Side-chain preferences of a minibinder against an iron-sulfur cluster assembly accessory protein

A phenylalanine on a strand, just beyond a short run of cysteine, glycine and serine, marks the binding site on this iron-sulfur cluster assembly accessory protein from Candidatus Methanollivieraceae. The sequence used may be one domain of the protein. Every structure and binding outcome described here was computed, and none came from experiment.

Target sequence: MVTVTNRAADEIKKILEEEGKEDRLLRIYLAEVDYNGPRYALKLEKGISEDDVKVERNGIGVVFERSLEIELKESQIDYIDDSCGSGFAVRDQNVGGCGYNCGSCGRC

Starting minibinder, 93 residues: SEEELPPLSKEILLRMKRQMFRIFRENGYPQYFYYWIYDDDDPYFYFKQLYRAFRKFMRFMRAQGRPLSPAARRLYRQMRRYYRIYLRRRRRR

A model of the two together, with the target as the first chain:
């Protein structure tokens, strides 16, 4: 099932509080589909419908369309903030292997 | 200034993001695959995240004693114009 790391949850809570948006949910949605496959993105959401699945992860309400549940089953939302950059990362843990990990940054 | 600054939009944000990542690559700044959280009702929510990422890049360059390229300076000036608008919209108490 989709997960949210402690770092991601803390950062999301922080920026929602700073902007006065503490009542928002985090939606994962299909932004684009091309011949290379689906591309997911993140946005704020106010409410849900019957076509949505909502889960709570580390105090963050996460929402996505029911049709995406299988595709997102092994997805993880993380926040990276180190000398190599900052931002949210959405990973499919099924792709995990050492092929992509830490290779270009030198060191985390 | 270029007479009038267009209202911040998703298209402008995506262009800024592309410019920023090109600058990162040209300067050897490592990058992960990053998302930032968008708000359909408030593009400044996304902008603040993007601006923070660029300022972190600037600190990286300063720590190495390297000046910003002309492209990086131009992007920073553009971001600063939008940031001033963001600050005016936030009437903090």
């Amino acid at each position: 099932m989709v997960t949210v790391t402690n770092r991601a949850a803390d950062e999301i809570k922080k920026i929602l509080e700073e902007e006065g948006k503490e009542d928002r949910l985090l939606r994962i949605y299909l932004a684009e589909v091309d011949y290379n496959g689906p591309r997911y993105a993140l946005k704020l959401e106010k409410g849900i419908s019957e076509d949505d699945v909502k889960v709570e992860r580390n105090g963050i309400g996460v929402v996505f369309e029911r049709s995406l549940e299988i595709e997102l089953k092994e997805s993880q939302i993380d926040y990276i903030d180190d000398s190599c950059g900052s931002g949210f990362a959405v990973r499919d843990q099924n792709v995990g292997g050492c092929g992509y990990n830490c290779g270009s940054c030198g060191r985390c | 200034s270029e007479e009038e600054l267009p209202p911040l939009s998703k298209e402008i944000l995506l262009r800024m993001k592309r410019q920023m990542f090109r600058i990162f690559r040209e300067n050897g700044y490592p990058q992960y695959f990053y998302y930032w959280i968008y708000d359909d009702d408030d593009p400044y929510f996304y902008f603040k995240q993007l601006y923070r990422a660029f300022r972190k890049f600037m600190r990286f360059m300063r720590a190495q004693g390297r000046p910003l390229s002309p492209a990086a300076r131009r992007l920073y000036r553009q971001m600063r114009r939008y940031y001033r608008i963001y600050l005016r919209r936030r009437r903090r108490r």

The binder met the target mainly through a long loop and its second helix. Each mutant was compared with the template, the best design up to that point. Substitutions always refer to the binder, and target residues are identified as such.

1. D39E with A53K ranked worse, and the starting design remained the template. In the loop, the longer E39 kept the aspartate's salt bridges to target K21 and R24. K53, in the second helix, gained hydrogen bonding to target S86, but binder Y29 and Y34 lost contacts around that serine, suggesting that the lysine crowded them.

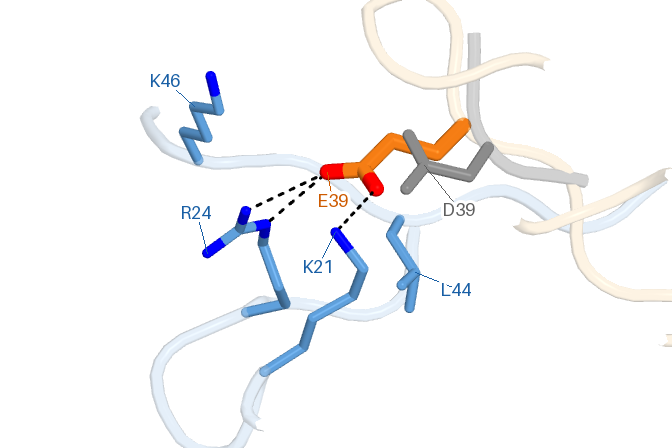
D39E beside target K21, R24 and L44, with the old side chain gray, the new one orange and target residues blue. In every panel, a dashed line is a polar contact in that particular model; some don't hold up in repeat predictions, and the text doesn't count them.

2. Y35V with D41F was predicted to boost binding and became the template. Y35 had spread across target Y40, A41, F88 and V90, whereas valine packed against L42 and F88 and retained the backbone hydrogen bonding to F88. Valine favors extended backbones, which may suit this pairing. Further along the loop, F41 replaced a salt bridge to target K46 with packing. Either change could have supplied the gain.

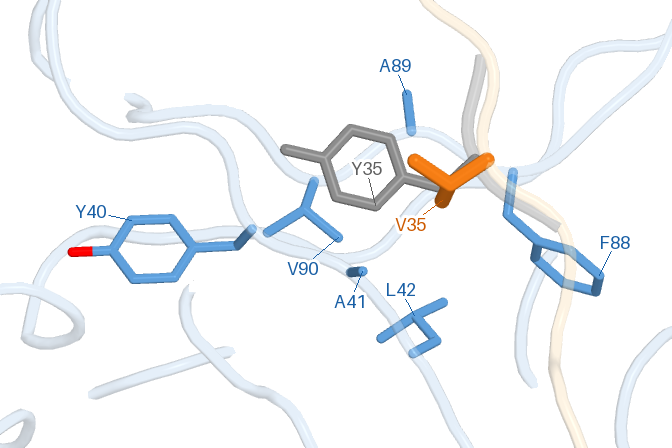
Y35V among target Y40, L42, F88 and V90.

3. Q31E with K48M gave a large predicted loss and was discarded. No reliable binding pose emerged. Q31 in the loop had only grazed target S104, but K48 in the second helix had formed salt bridges with target E18 and E19, making its lost charge the likelier cause.

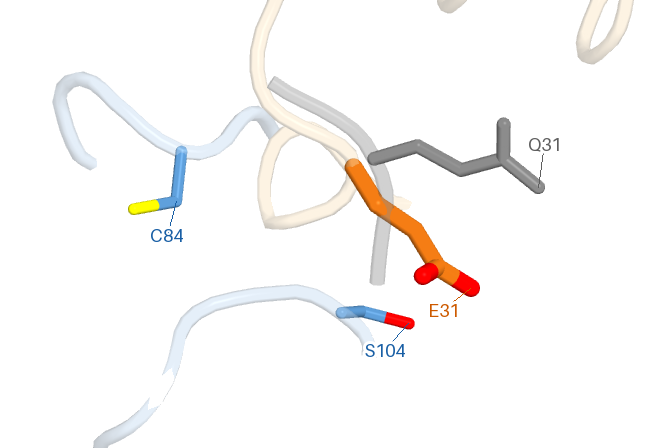
Q31E near target C84 and S104, laid onto the earlier design's pose.

4. Q31N with L75F ranked better, and both were carried forward. The shorter amide of N31 lay against target G85 and S86 and hydrogen-bonded to the S86 backbone. Position 75, in the third helix, had no stable target contact before or after, so any contribution from it was presumably indirect.

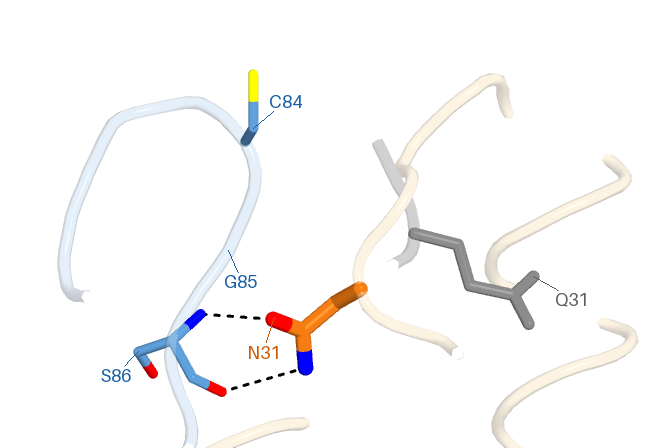
Q31N beside target C84, G85 and S86.

5. D40Q with K56R was predicted to diminish binding sharply and was rejected. Neutral Q40 gave up the loop's salt bridge to target K43. In the second helix, K56 had paired with target D81 and hydrogen-bonded to the D82 backbone; arginine engaged S86 instead, and the binder shifted on the target. Keeping the charge did not preserve the contacts.

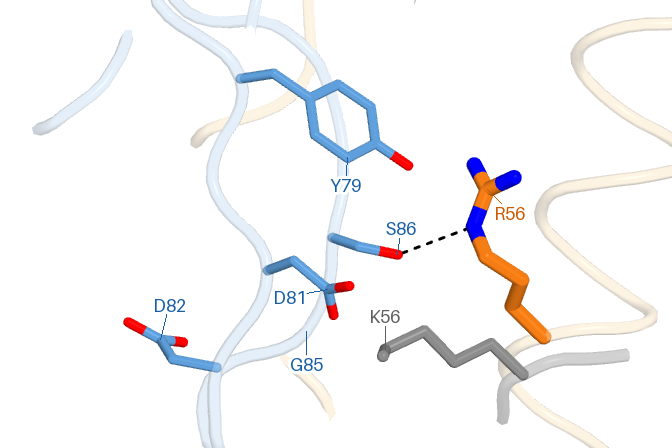
K56R near target D81, D82 and S86.

6. F24Y with Y34F left the ranking essentially unchanged, so the template stood. Position 24, in the first helix, lay away from the interface. F34 covered target I80 and G85 to G87 as the tyrosine had, implying that the ring mattered more than its hydroxyl.

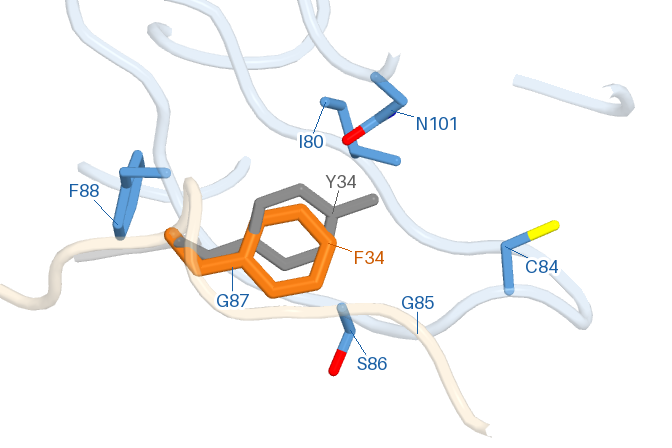
Y34F against target I80, G85, S86 and G87.

7. K10E with F21H made no appreciable predicted difference and was not retained. Both positions lay in the first helix, and neither held a lasting target contact before or after substitution.

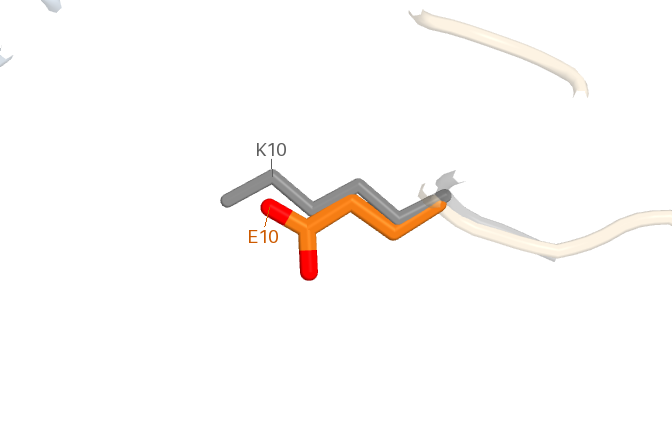
K10E, with no target residue close enough to be drawn.

8. F24Y with F33K produced a predicted gain and became the template. In the loop, F33 had rested on target C108, while K33 reached Y100 and N101, a polar patch plausibly suited to a flexible lysine. Binder W36 also gained a hydrogen bond to the target S86 backbone. Y24 again made no stable contact, which pointed toward position 33 without isolating it.

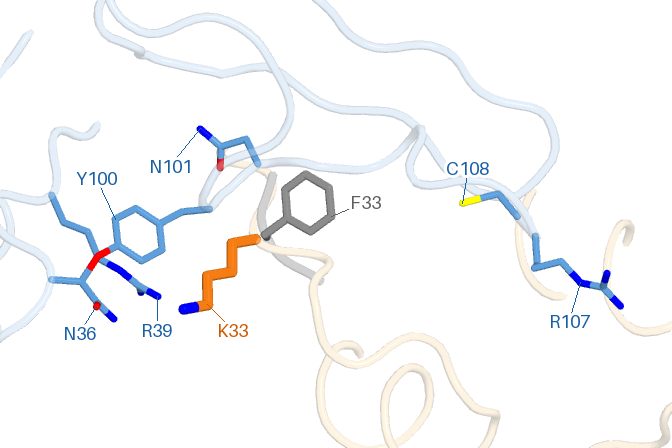
F33K near target Y100, N101 and C108.

9. K10E with F21H, repeated on the new template, ranked worse and was dropped. K10 had only brushed target Y29, and neither new side chain engaged the target. The W36 hydrogen bond disappeared, but the local contacts offered no clear explanation.

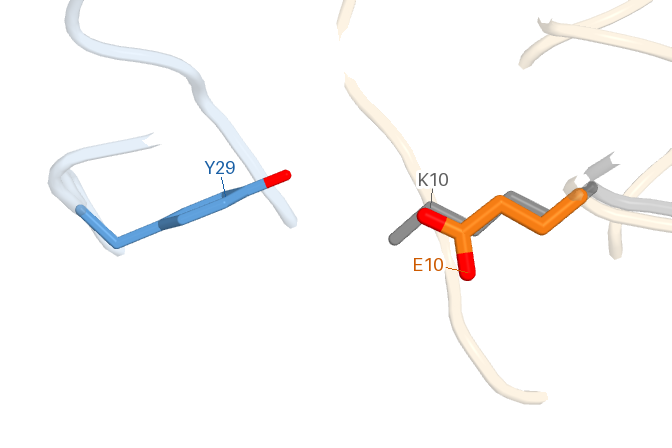
K10E near target Y29.

10. Y34F with D42S brought a predicted loss, leaving the template in place. F34 kept most of the tyrosine's packing, though not that on target G103. Serine at loop position 42 abandoned the salt bridge to target K21. Since Y34F had been tolerated earlier, the missing carboxylate was the stronger suspect.

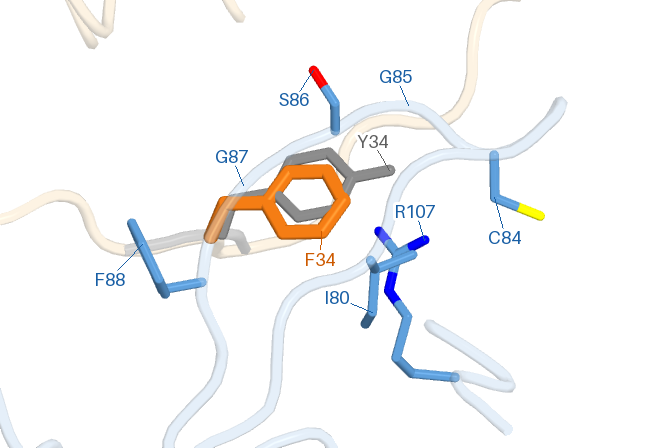
Y34F beside target I80, G85, S86 and G87.

11. D42S with R90K also ranked worse and was set aside. The salt bridge to target K21 was again absent. In the third helix, K90 still paired with target E19 but lacked the arginine's hydrogen bond to the E18 backbone. The recurrence suggested that D42 was useful despite lying near the like-charged E19.

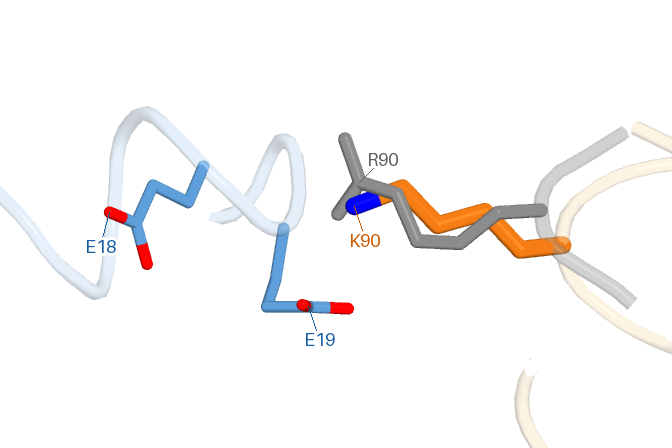
R90K beside target E18 and E19.

12. N31Q with K33P ranked about level with the template and was not adopted. N31 had by then lost its regular contacts, and glutamine added none. Proline still packed on target Y100, though not N101, so a positive charge at position 33 appeared dispensable.

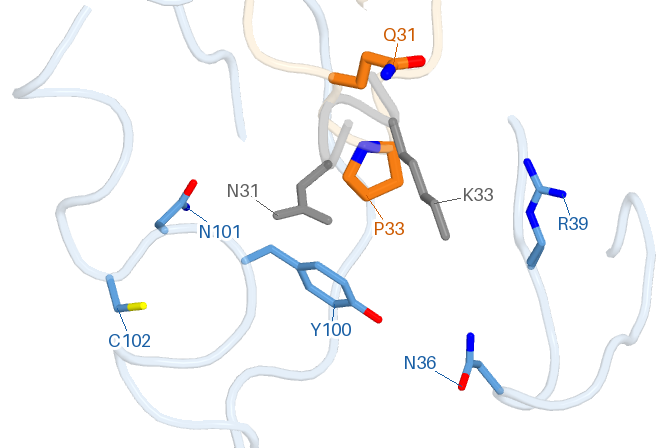
K33P and N31Q, with target N36, R39, Y100 and N101.

13. F41N with A53S was predicted to diminish binding and was not kept. Asparagine lost the phenyl ring's packing on target K46, while S53, like alanine, scarcely reached target S86. The ring probably benefited from lying along the lysine's hydrocarbon chain.

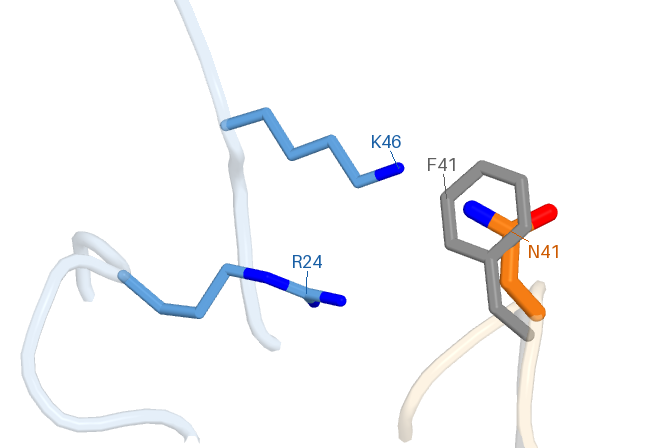
F41N near target R24 and K46.

14. K48L with K56Y ranked below the template, which was retained. L48 touched target E19 but could not form salt bridges with it or E18. Y56 packed on target S86, forfeiting the bonds to D81 and D82. Both changes removed positive charge facing acidic residues, a likely source of the loss.

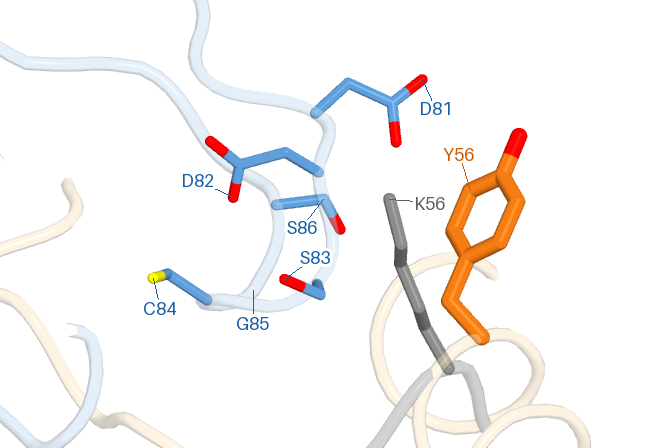
K56Y near target D81, D82 and S86.

15. I37L with D40R ranked far worse and was discarded. The complex could not be modelled with confidence. I37 had filled a largely hydrophobic patch formed by target L26, L42, L44 and F88, which leucine might fit differently. R40 put a positive charge where aspartate had paired with target K43, so repulsion was also plausible.

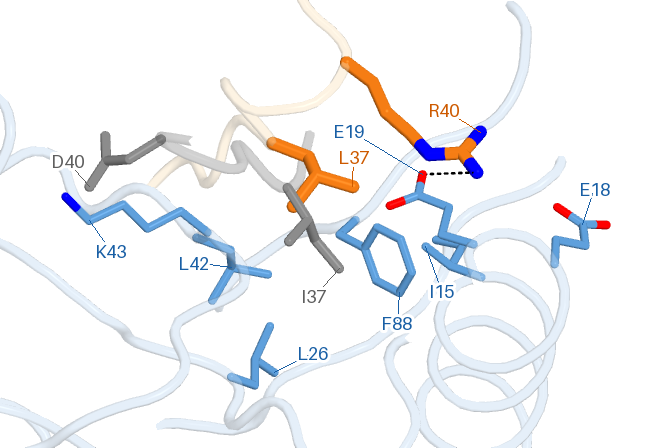
I37L and D40R, with target L26, L42, K43 and F88.

16. D42G with R52L led to a large predicted loss and was rejected. Again there was no dependable pose. The template's salt bridges from D42 to target K21 and from R52, in the second helix, to target E18 were both made impossible, and glycine may also have loosened the loop.

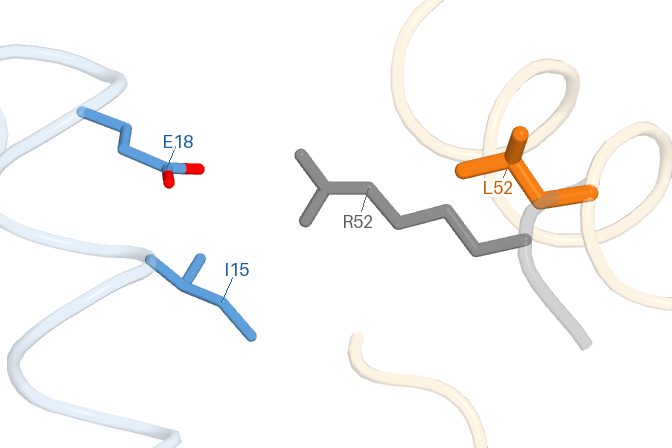
R52L near target I15 and E18.

17. I37P with F60W ranked worse and was not carried forward. Proline stayed on the hydrophobic patch and reached target I15, but lost K43 and L44. In the second helix, F60 had packed on target S83 and C84, whereas the larger tryptophan only grazed S83. Poorer fit at either position could have been responsible.

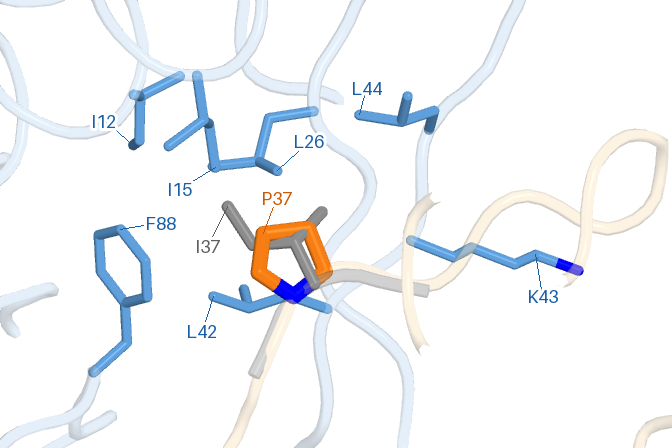
I37P among target I15, L26, L42, L44 and F88.

18. Y32S with D39N was predicted to diminish binding greatly and was dropped. Serine lost the loop tyrosine's packing on target G103 and C108. N39 still lay against target L44 but, being neutral, gave up the salt bridges to K21 and R24. Neighboring binder F41 and D42 also lost packing, suggesting wider disturbance of the loop.

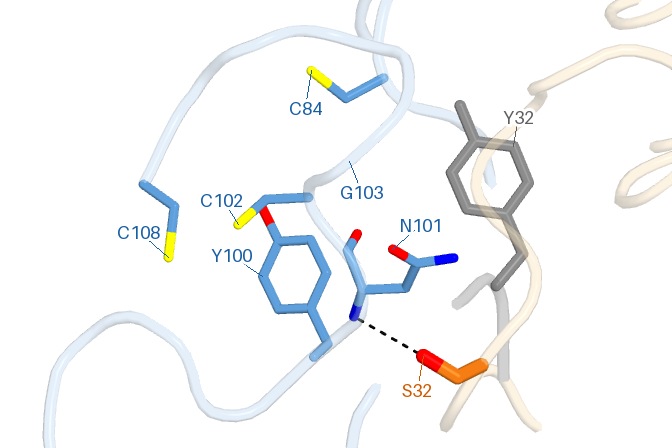
Y32S near target G103 and C108.

The best design was mutant 8, which carried F24Y, Q31N, F33K, Y35V, D41F and L75F. It ranked far better than the starting design, and its interface was predicted with confidence.

Final sequence: SEEELPPLSKEILLRMKRQMFRIYRENGYPNYKYVWIYDDFDPYFYFKQLYRAFRKFMRFMRAQGRPLSPAARRFYRQMRRYYRIYLRRRRRR

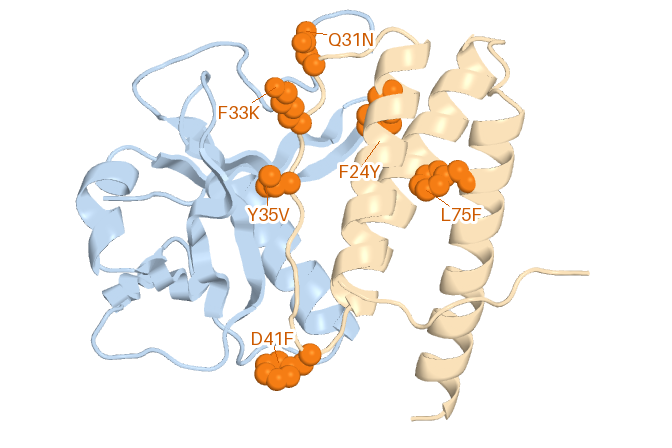
The final complex, with the target pale blue, the binder pale orange and side chains that differ from the start as orange spheres.

The predictions favored an extended binder loop whose backbone paired with target F88, L42 and L44, with valine at position 35 and isoleucine at 37 covering the hydrophobic surface. Aromatic rings suited positions 32, 34, 41 and 60, and binder F45 packed on target I15 and L44 in both the starting and final designs. Position 33, facing target Y100, accepted lysine or proline.

Around this core, the models favored complementary charge: aspartates at binder positions 39, 40 and 42 facing target K21, R24 and K43; K48, R52 and R90 facing target E18 and E19; and K56 facing target D81. Because substitutions came in pairs, these individual preferences remain inferences. The changes to avoid, on these predictions, were neutralizing or reversing those charges, replacing I37, and swapping the rings at 32 or 41 for small polar groups. Even the conservative D39E, K56R and R90K appeared only in mutants that ranked worse.